# A minibinder against a bacterial metallopeptidase family protein

The starting design was a 79-residue, three-helix minibinder that laid its first helix against a bacterial metallopeptidase family protein.

Target sequence: MARADFQEILRQALDDLPELFRQALENVAVVVEDWPPDWLLDELEIPPDETLYGFYHGVPLPERSVSLTGNLPDKISIYRGPLVEDFPDPVELRRQIRVTLLHEIGHYFGMDEEDLGRIGYE

Starting binder sequence: GSVKFTKQDMRFIIKIKAIMGKQAGKNEEDVLEEIKEELIKVLKEAGEVDEEEAKEIVEDIEKEIEEEIKEVYEELLNQ

Computed backbone of the complex, before any changes:
């Protein structure tokens, strides 16, 4: 899948989000990368037969102080390679990108993997 | 296919609004009302229900909303 086609599906997935979540992303850059870097997979202890679809980089909202507000870049990385590999059908890809986005938005709000698992955004 | 608004999405909104409300120093009762209003709005935006139906759905889960708010407020107090 060409990068431009992936970008369009990502845009569609972003438009699918309720307004509350789109407003949360006004302060967070959503960036497409081809693959998660090896250092990140190692740091997260991701096994070789698993992968990473997205990652939130930044200080979660509940951990922010007034002095940090607006001074740190926040970023959600969306990894095109693993997503396209695992979800080649555009309909399923759009759904998985939505789940991935919501998962990383959850981290922005301070949720951990247990919280996101209970909600069902894995 | 189309993307459906799910029970998972509602639970997510409830938790996010509770976290935001606590961060803003709002009491739990005010947050409850804000969550109810937001859920009604989002259910109507999904296009599957009208306002009266959305209100009934939210009323049916109001106890669950209250429990989630309480959990968030107690959890953050220990930090």
């Amino acid at each position: 899948m060409a990068r431009a086609d992936f970008q369009e599906i990502l845009r569609q997935a972003l438009d699918d989000l309720p307004e509350l979540f789109r407003q949360a992303l006004e302060n967070v850059a959503v960036v497409v990368e081809d693959w998660p870097p090896d250092w990140l997979l190692d740091e997260l202890e991701i096994p070789p037969d698993e992968t990473l679809y997205g990652f939130y980089h930044g200080v979660p909202l509940p951990e922010r102080s007034v002095s940090l507000t607006g001074n740190l870049p926040d970023k959600i990385s969306i990894y095109r390679g693993p997503l396209v590999e695992d979800f080649p059908d555009p309909v399923e890809l759009r759904r998985q990108i939505r789940v991935t986005l919501l998962h990383e938005i959850g981290h922005y709000f301070g949720m951990d993997e247990e919280d996101l698992g209970r909600i069902g955004y894995e | 296919g189309s993307v459906k608004f799910t029970k998972q999405d509602m639970r997510f909104i409830i938790k996010i609004k509770a976290i935001m409300g606590k961060q803003a120093g709002k009491n739990e009762e005010d947050v409850l009302e804000e969550i109810k209003e937001e859920l009604i709005k989002v259910l109507k935006e999904a296009g599957e229900v009208d306002e009266e139906e959305a209100k009934e759905i939210v009323e049916d889960i109001e106890k669950e909303i209250e429990e989630e708010i309480k959990e968030v407020y107690e959890e953050l107090l220990n930090q």

All structures and effects on binding described here were computed, not measured.

The binder's Phe12 sat in a hydrophobic pocket lined by target Phe21, Leu102, Ile105, Gly106, Met111, Ile119 and Tyr121. Beside it, binder Asp9 formed a salt bridge with target Arg98 and hydrogen bonds with target Tyr121. The binder's N-terminal loop and second helix lay near target Pro18, while its third helix faced target Asp115 and Arg118. Each variant was built on, and compared with, the best design so far, called the baseline.

## The ends of the first helix and the N-terminal loop

The first variant put valine in place of Ile19, which touched target Met111, and histidine in place of Gln23, which touched target Pro62. The pair was predicted to destabilize binding and was dropped. Val19 now met target Pro62, and His23 met target Leu61. The shorter valine may have left the target's methionine less well covered.

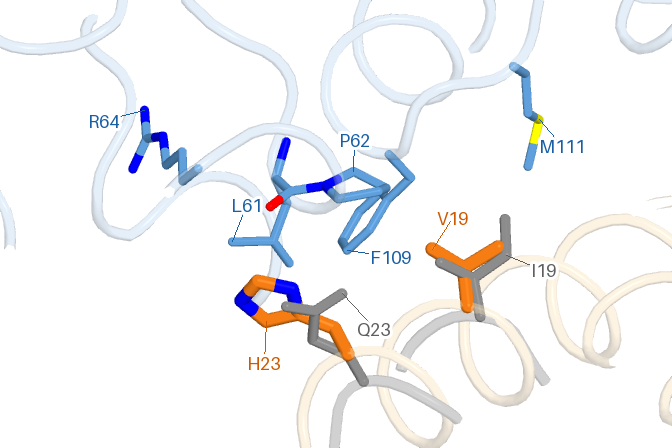
Histidine in place of Gln23 and valine in place of Ile19, with old side chains gray, new ones orange, and target residues, including Leu61, Pro62 and Met111, blue. The close-ups each come from a single predicted structure, whose polar contacts are dashed; the description keeps to bonds found in a majority of the models.

Histidine in place of Gln23 was then paired with isoleucine in place of Lys4, which had no steady target contact. In the computational screen, these swaps were predicted to strengthen binding, and both entered the baseline. Ile4 rested against target Asp16 and Arg98, hydrogen-bonding to both through its backbone, while His23 stayed on target Pro62. Since His23 appeared in both variants, the newly anchored loop seems the likelier cause.

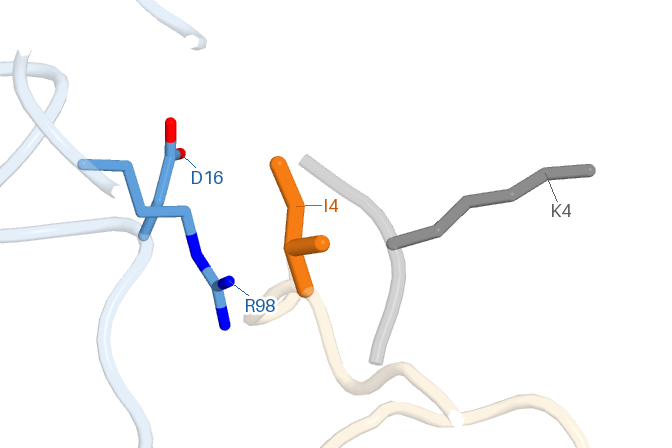
Isoleucine in place of Lys4 near target Asp16 and Arg98, with the old binder overlaid on the new pose.

Next came leucine in place of Val3, leucine in place of Met20 and aspartate in place of Glu45. Val3 had touched target Asp16, Leu17 and Pro18, Met20 had touched target Leu61 and Phe109, and Glu45 had paired with target Arg22. This binder likely ranked below the baseline and was set aside. Leu3 kept only target Asp16, Leu20 kept only target Phe109, and Asp45 had no lasting partner. Binder Ile4 also lost target Asp16, suggesting a loosened loop.

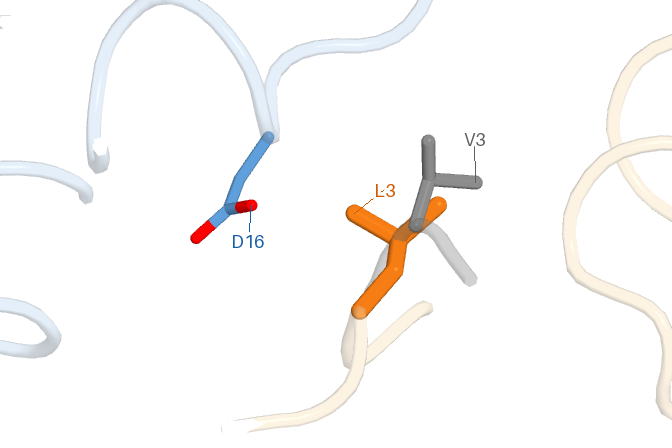
Leucine in place of Val3 near target Asp16, with the old binder overlaid on the new pose.

## The central pocket and its surroundings

Arginine in place of Lys15, which had a salt bridge to target Asp115, was combined with lysine in place of Glu45, the partner of target Arg22. Predicted engagement with the target faded sharply, and the baseline stood. The binder could not be placed reliably, so no new contacts could be read. Reversing the charge opposite the target's arginine was one plausible cause.

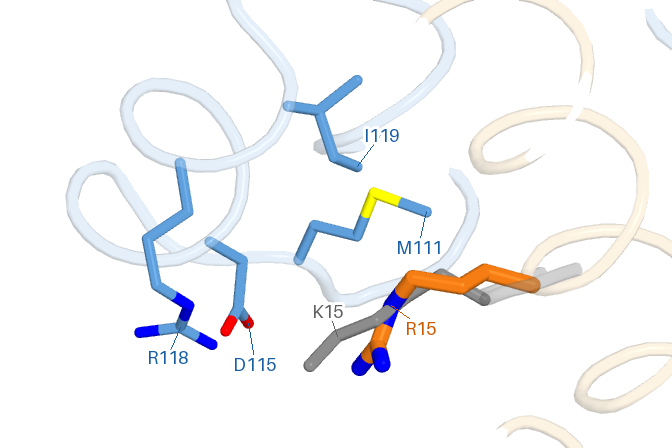
Arginine in place of Lys15, with target Met111, Asp115, Arg118 and Ile119.

Another variant had valine in place of Ile4, the loop anchor, and leucine in place of both Arg11, which grazed target Ile119, and Phe12, the pocket residue. Carrying these, the binder was impaired in modelled binding, so none was kept. Val4 preserved the backbone hydrogen bonds and Leu11 leaned on target Ile119, but Leu12 missed target Ile105, Gly106 and Ile119. Leucine probably reached too little of the pocket.

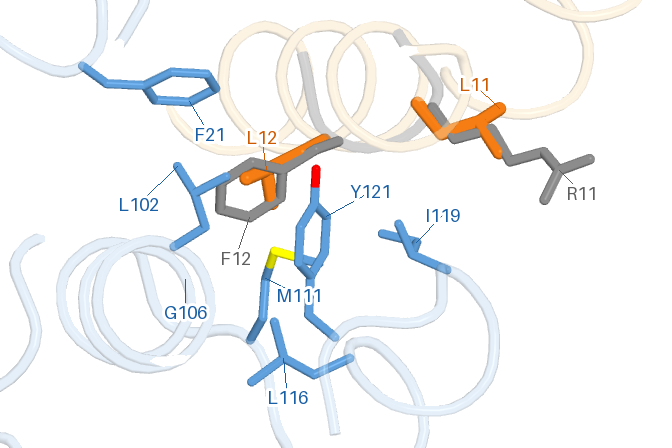
Leucine in place of Phe12 and of Arg11, with target Phe21, Leu102, Met111, Ile119 and Tyr121.

Asparagine in place of Ile13, methionine in place of Lys15 and leucine in place of Glu71 followed. Ile13 had covered target Leu20 and Phe21, while Lys15 and Glu71 had paired with target Asp115 and Arg118, respectively. Predicted affinity was far lower, and the variant was discarded. No dependable pose emerged. A polar asparagine on a hydrophobic patch, or the loss of Glu71's salt bridge, could have been responsible.

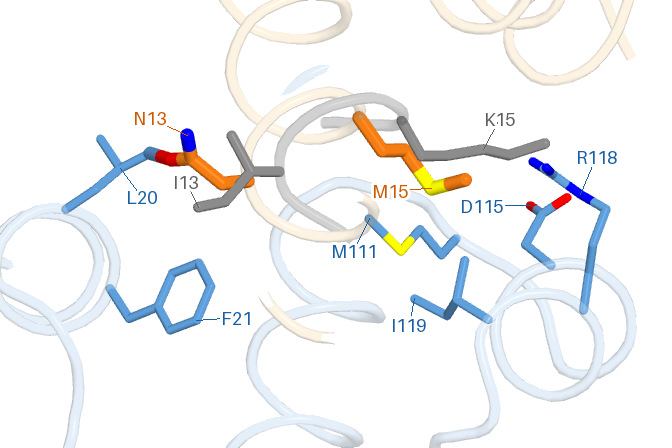
Methionine in place of Lys15 and asparagine in place of Ile13, with target Leu20, Phe21, Asp115 and Arg118.

Methionine in place of the pocket's Phe12 came with lysine in place of Glu75, which had no steady partner. The computed verdict was stabilizing for binding, and both were carried forward. Met12 retained the pocket contacts and added target Leu116, while Lys75 formed salt bridges with target Asp112 and Asp115. A long, flexible side chain in the pocket and a positive charge beside this acidic patch may each have helped.

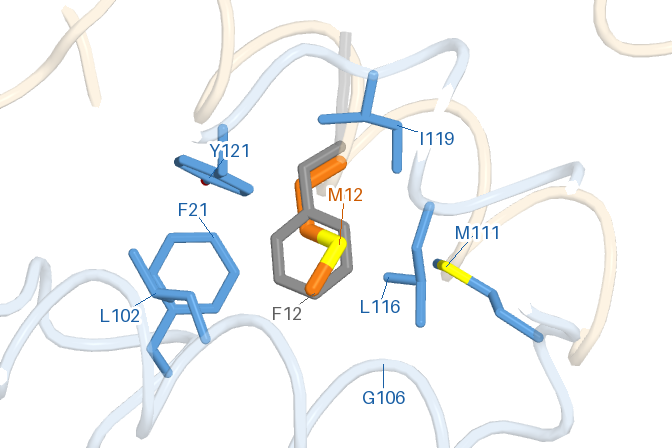
Methionine in place of Phe12, with target Phe21, Leu102, Met111, Leu116 and Tyr121.

Proline in place of Val3, then resting on target Leu17 and Pro18, was tried alone. It was predicted to weaken binding and was dropped. Pro3 made no lasting contact, perhaps because its ring restricted the backbone where the loop needed to follow the target.

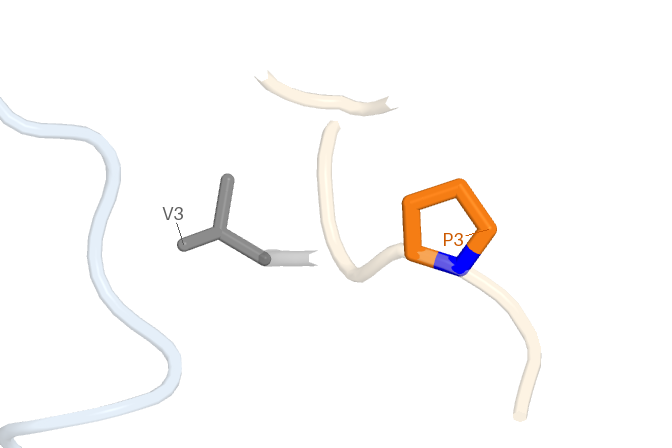
Proline in place of Val3, with the old binder overlaid on the new pose and no target residue near enough to draw.

Methionine in place of Lys15 returned by itself. The lysine had touched target Met111 and paired with target Asp115, but lay near the target's positive Arg118. This binder likely ranked above the baseline and replaced it. Met15 lay against target Met111, Asp115 and Ile119, suggesting that hydrophobic contact and relief from repulsion outweighed the salt bridge. The earlier setback involving Met15 therefore probably came from its companion swaps.

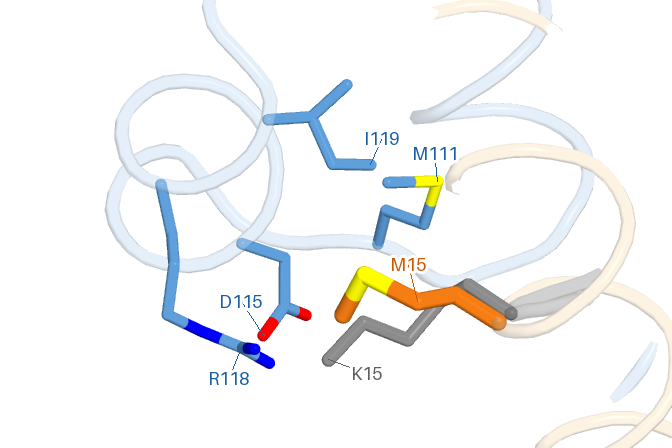
Methionine in place of Lys15, with target Met111, Asp115, Arg118 and Ile119.

## The flanks of the interface

The next variant put leucine in place of Phe5, lysine in place of Arg11 and histidine in place of Val42. Phe5 had brushed target Pro18 and Arg98, Arg11 had contacted target Arg118 and Ile119, and Val42 had touched target Pro18. Predicted engagement intensified, and all three joined the baseline. Leu5 settled on target Pro18, Lys11 kept target Ile119, and His42 added packing with target Leu20 and a hydrogen bond to its backbone. A closer fit around the target's proline may have helped, though no swap was isolated.

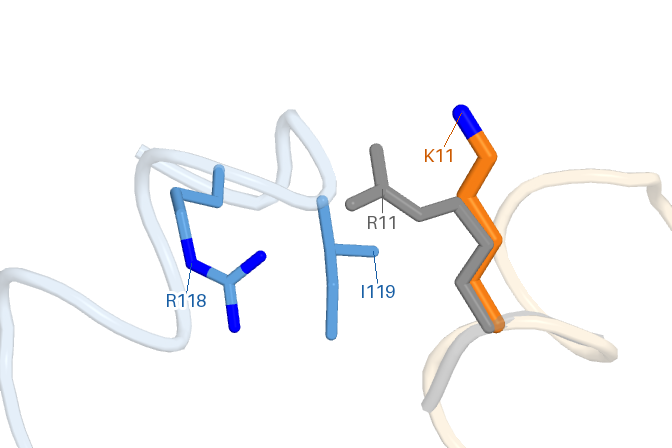
Lysine in place of Arg11, with target Arg118 and Ile119.

Glutamate in place of Gln8, arginine in place of Lys11 and glutamine in place of Met20 came next. The first two old residues had touched target Ile119, and Met20 had touched target Leu61 and Pro62. Carrying these, the binder was essentially unchanged in predicted binding, and the baseline stayed. Glu8 added target Gly120 and Arg11 bonded to the backbone of target Ile119, while Gln20 only skimmed target Phe109. Gains and losses may have cancelled.

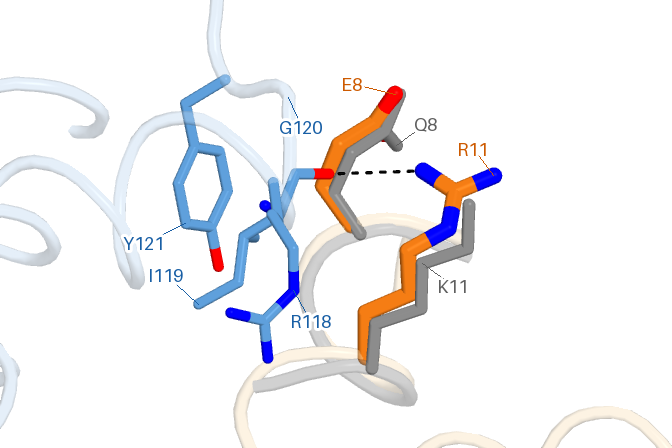
Glutamate in place of Gln8 and arginine in place of Lys11, with target Arg118, Ile119, Gly120 and Tyr121.

On the third helix, methionine in place of Glu68, which paired with target Arg118, accompanied lysine in place of Leu76, which had no steady target contact. Computed affinity was far lower, and neither was kept. Neither new residue engaged the target. The lost salt bridge may have mattered, and Lys76 may have disturbed the binder's own packing.

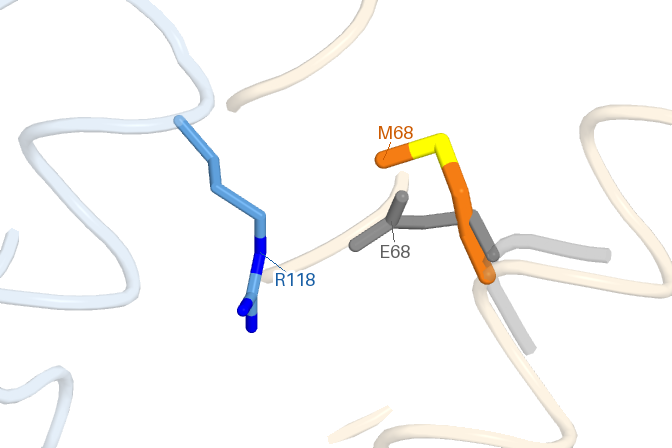
Methionine in place of Glu68, with target Arg118.

## Along the first helix

Aspartate in place of the anchoring Ile4 was combined with tyrosine in place of the pocket's Met12 and tryptophan in place of Ile16, which touched target Leu20, Phe21 and Phe109. The predicted effect on binding was destabilizing, and the baseline held. Both aromatic residues found contacts, with Tyr12 hydrogen-bonding to the backbone of target Leu102 and Gly106, but the loop came away. Repulsion between binder Asp4 and target Asp16 was a plausible contributor.

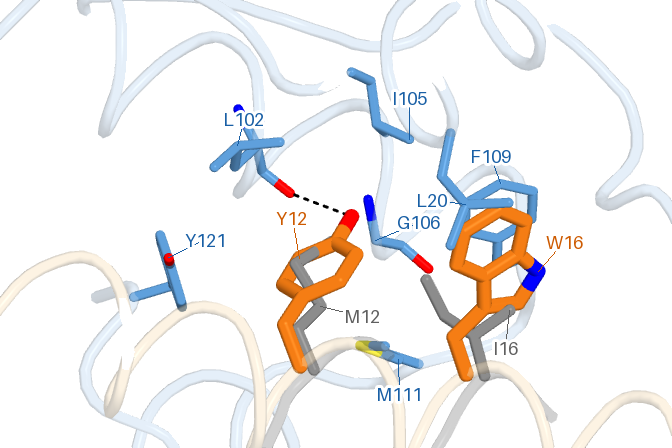
Tyrosine in place of Met12 and tryptophan in place of Ile16, with target Leu20, Leu102, Gly106 and Phe109.

Glutamate in place of Asp9, the partner of target Arg98 and Tyr121, was tested singly. The screen predicted much weaker binding, so aspartate stayed. Glu9 kept the salt bridge but lost the hydrogen bonds to target Tyr121, and binder Ile4 lost its anchorage. The site apparently depended on side-chain length as well as charge.

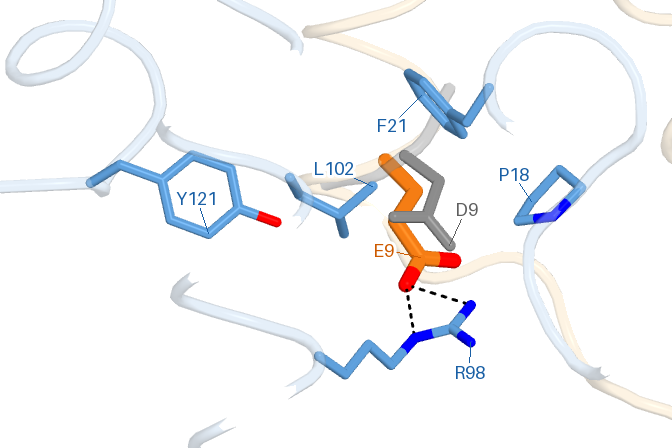
Glutamate in place of Asp9, with target Phe21, Arg98, Leu102 and Tyr121.

Arginine in place of Lys11, which lay on target Ile119, was also tried alone. This binder likely ranked alongside the baseline, which was retained. Arg11 hydrogen-bonded to the backbone of target Arg118 but approached its positive charge, possibly an even trade. This hinted that the earlier gain involving Lys11 owed more to Leu5 or His42.

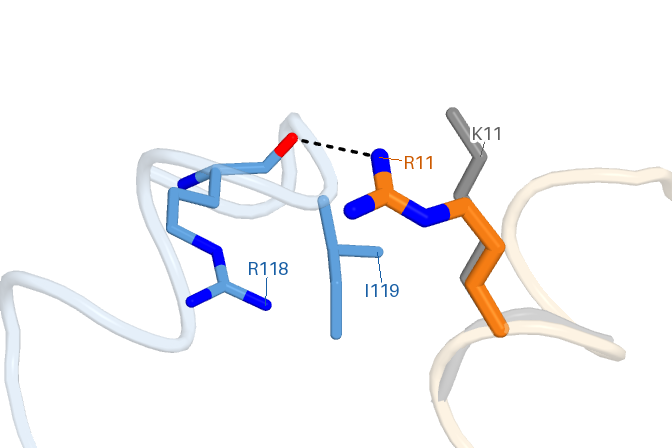
Arginine in place of Lys11, with target Arg118 and Ile119.

Proline in place of Lys7 altered a position with no lasting target contact. Predicted engagement remained about steady, and the swap was not adopted. Pro7 likewise found no partner, and was perhaps tolerated because proline fits near the start of a helix.

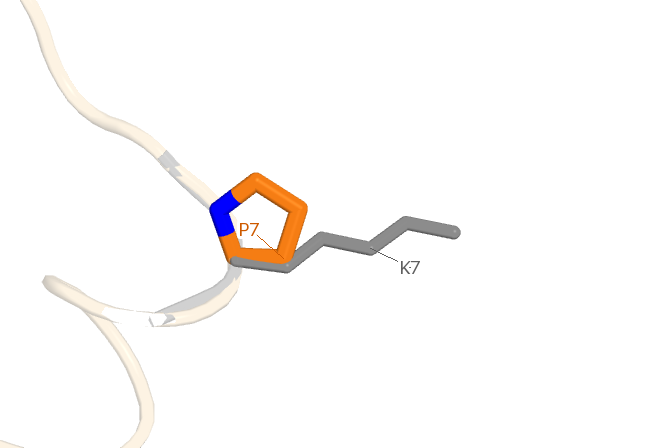
Proline in place of Lys7, with no target residue near enough to draw.

Glutamate in place of Gln8 and arginine in place of Lys11, both on target Ile119, were retried with threonine in place of Ile35, a second-helix residue without steady target contact. Carrying these, the binder was greatly impaired in predicted binding, and the variant was dropped. Glu8 and Arg11 still reached the target and Thr35 did not, while binder Ile4 lost its hold. Because the first two swaps had been tolerated earlier, Thr35 may have unsettled the fold, although its contacts offered no explanation.

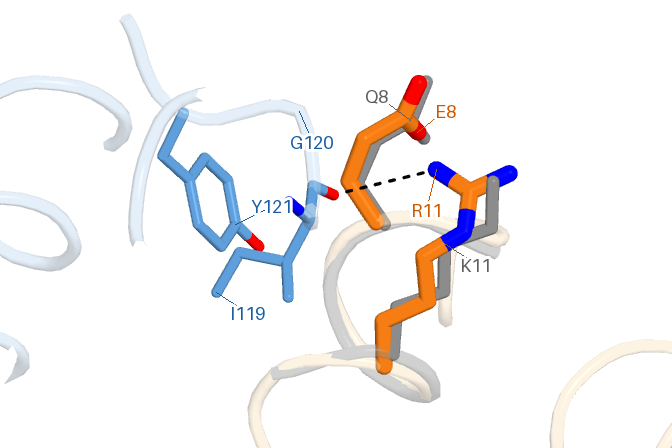
Glutamate in place of Gln8 and arginine in place of Lys11, with target Ile119, Gly120 and Tyr121.

## The whole interface

The best design carried Ile4, Leu5, Lys11, Met12, Met15, His23, His42 and Lys75. It was predicted to bind far better than the start, with a confidently modelled interface.

Final binder sequence: GSVILTKQDMKMIIMIKAIMGKHAGKNEEDVLEEIKEELIKHLKEAGEVDEEEAKEIVEDIEKEIEEEIKEVYEKLLNQ

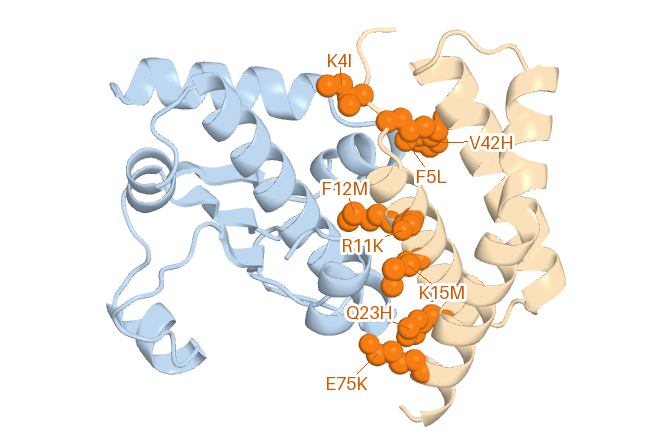
The final complex, with the target pale blue, the binder pale orange and side chains that differ from the start as orange spheres.

The predictions favored a hydrophobic face on the binder's first helix, with Met12 in the pocket and Ile13, Met15, Ile16 and Ile19 around it. Beside that face they favored the short, acidic Asp9, a loop held by Val3, Ile4 and Leu5, and His42 against target Leu20. On the third helix they favored complementary charges: Glu68 and Glu71 for target Arg118, and Lys75 for target Asp112, Glu114 and Asp115.

Single swaps argued against proline at binder position 3 and glutamate at 9. Combined swaps warned, less certainly, against aspartate at 4, leucine at 12, lysine at 45, and polar replacements for the binder's Ile13, Ile35 or Leu76.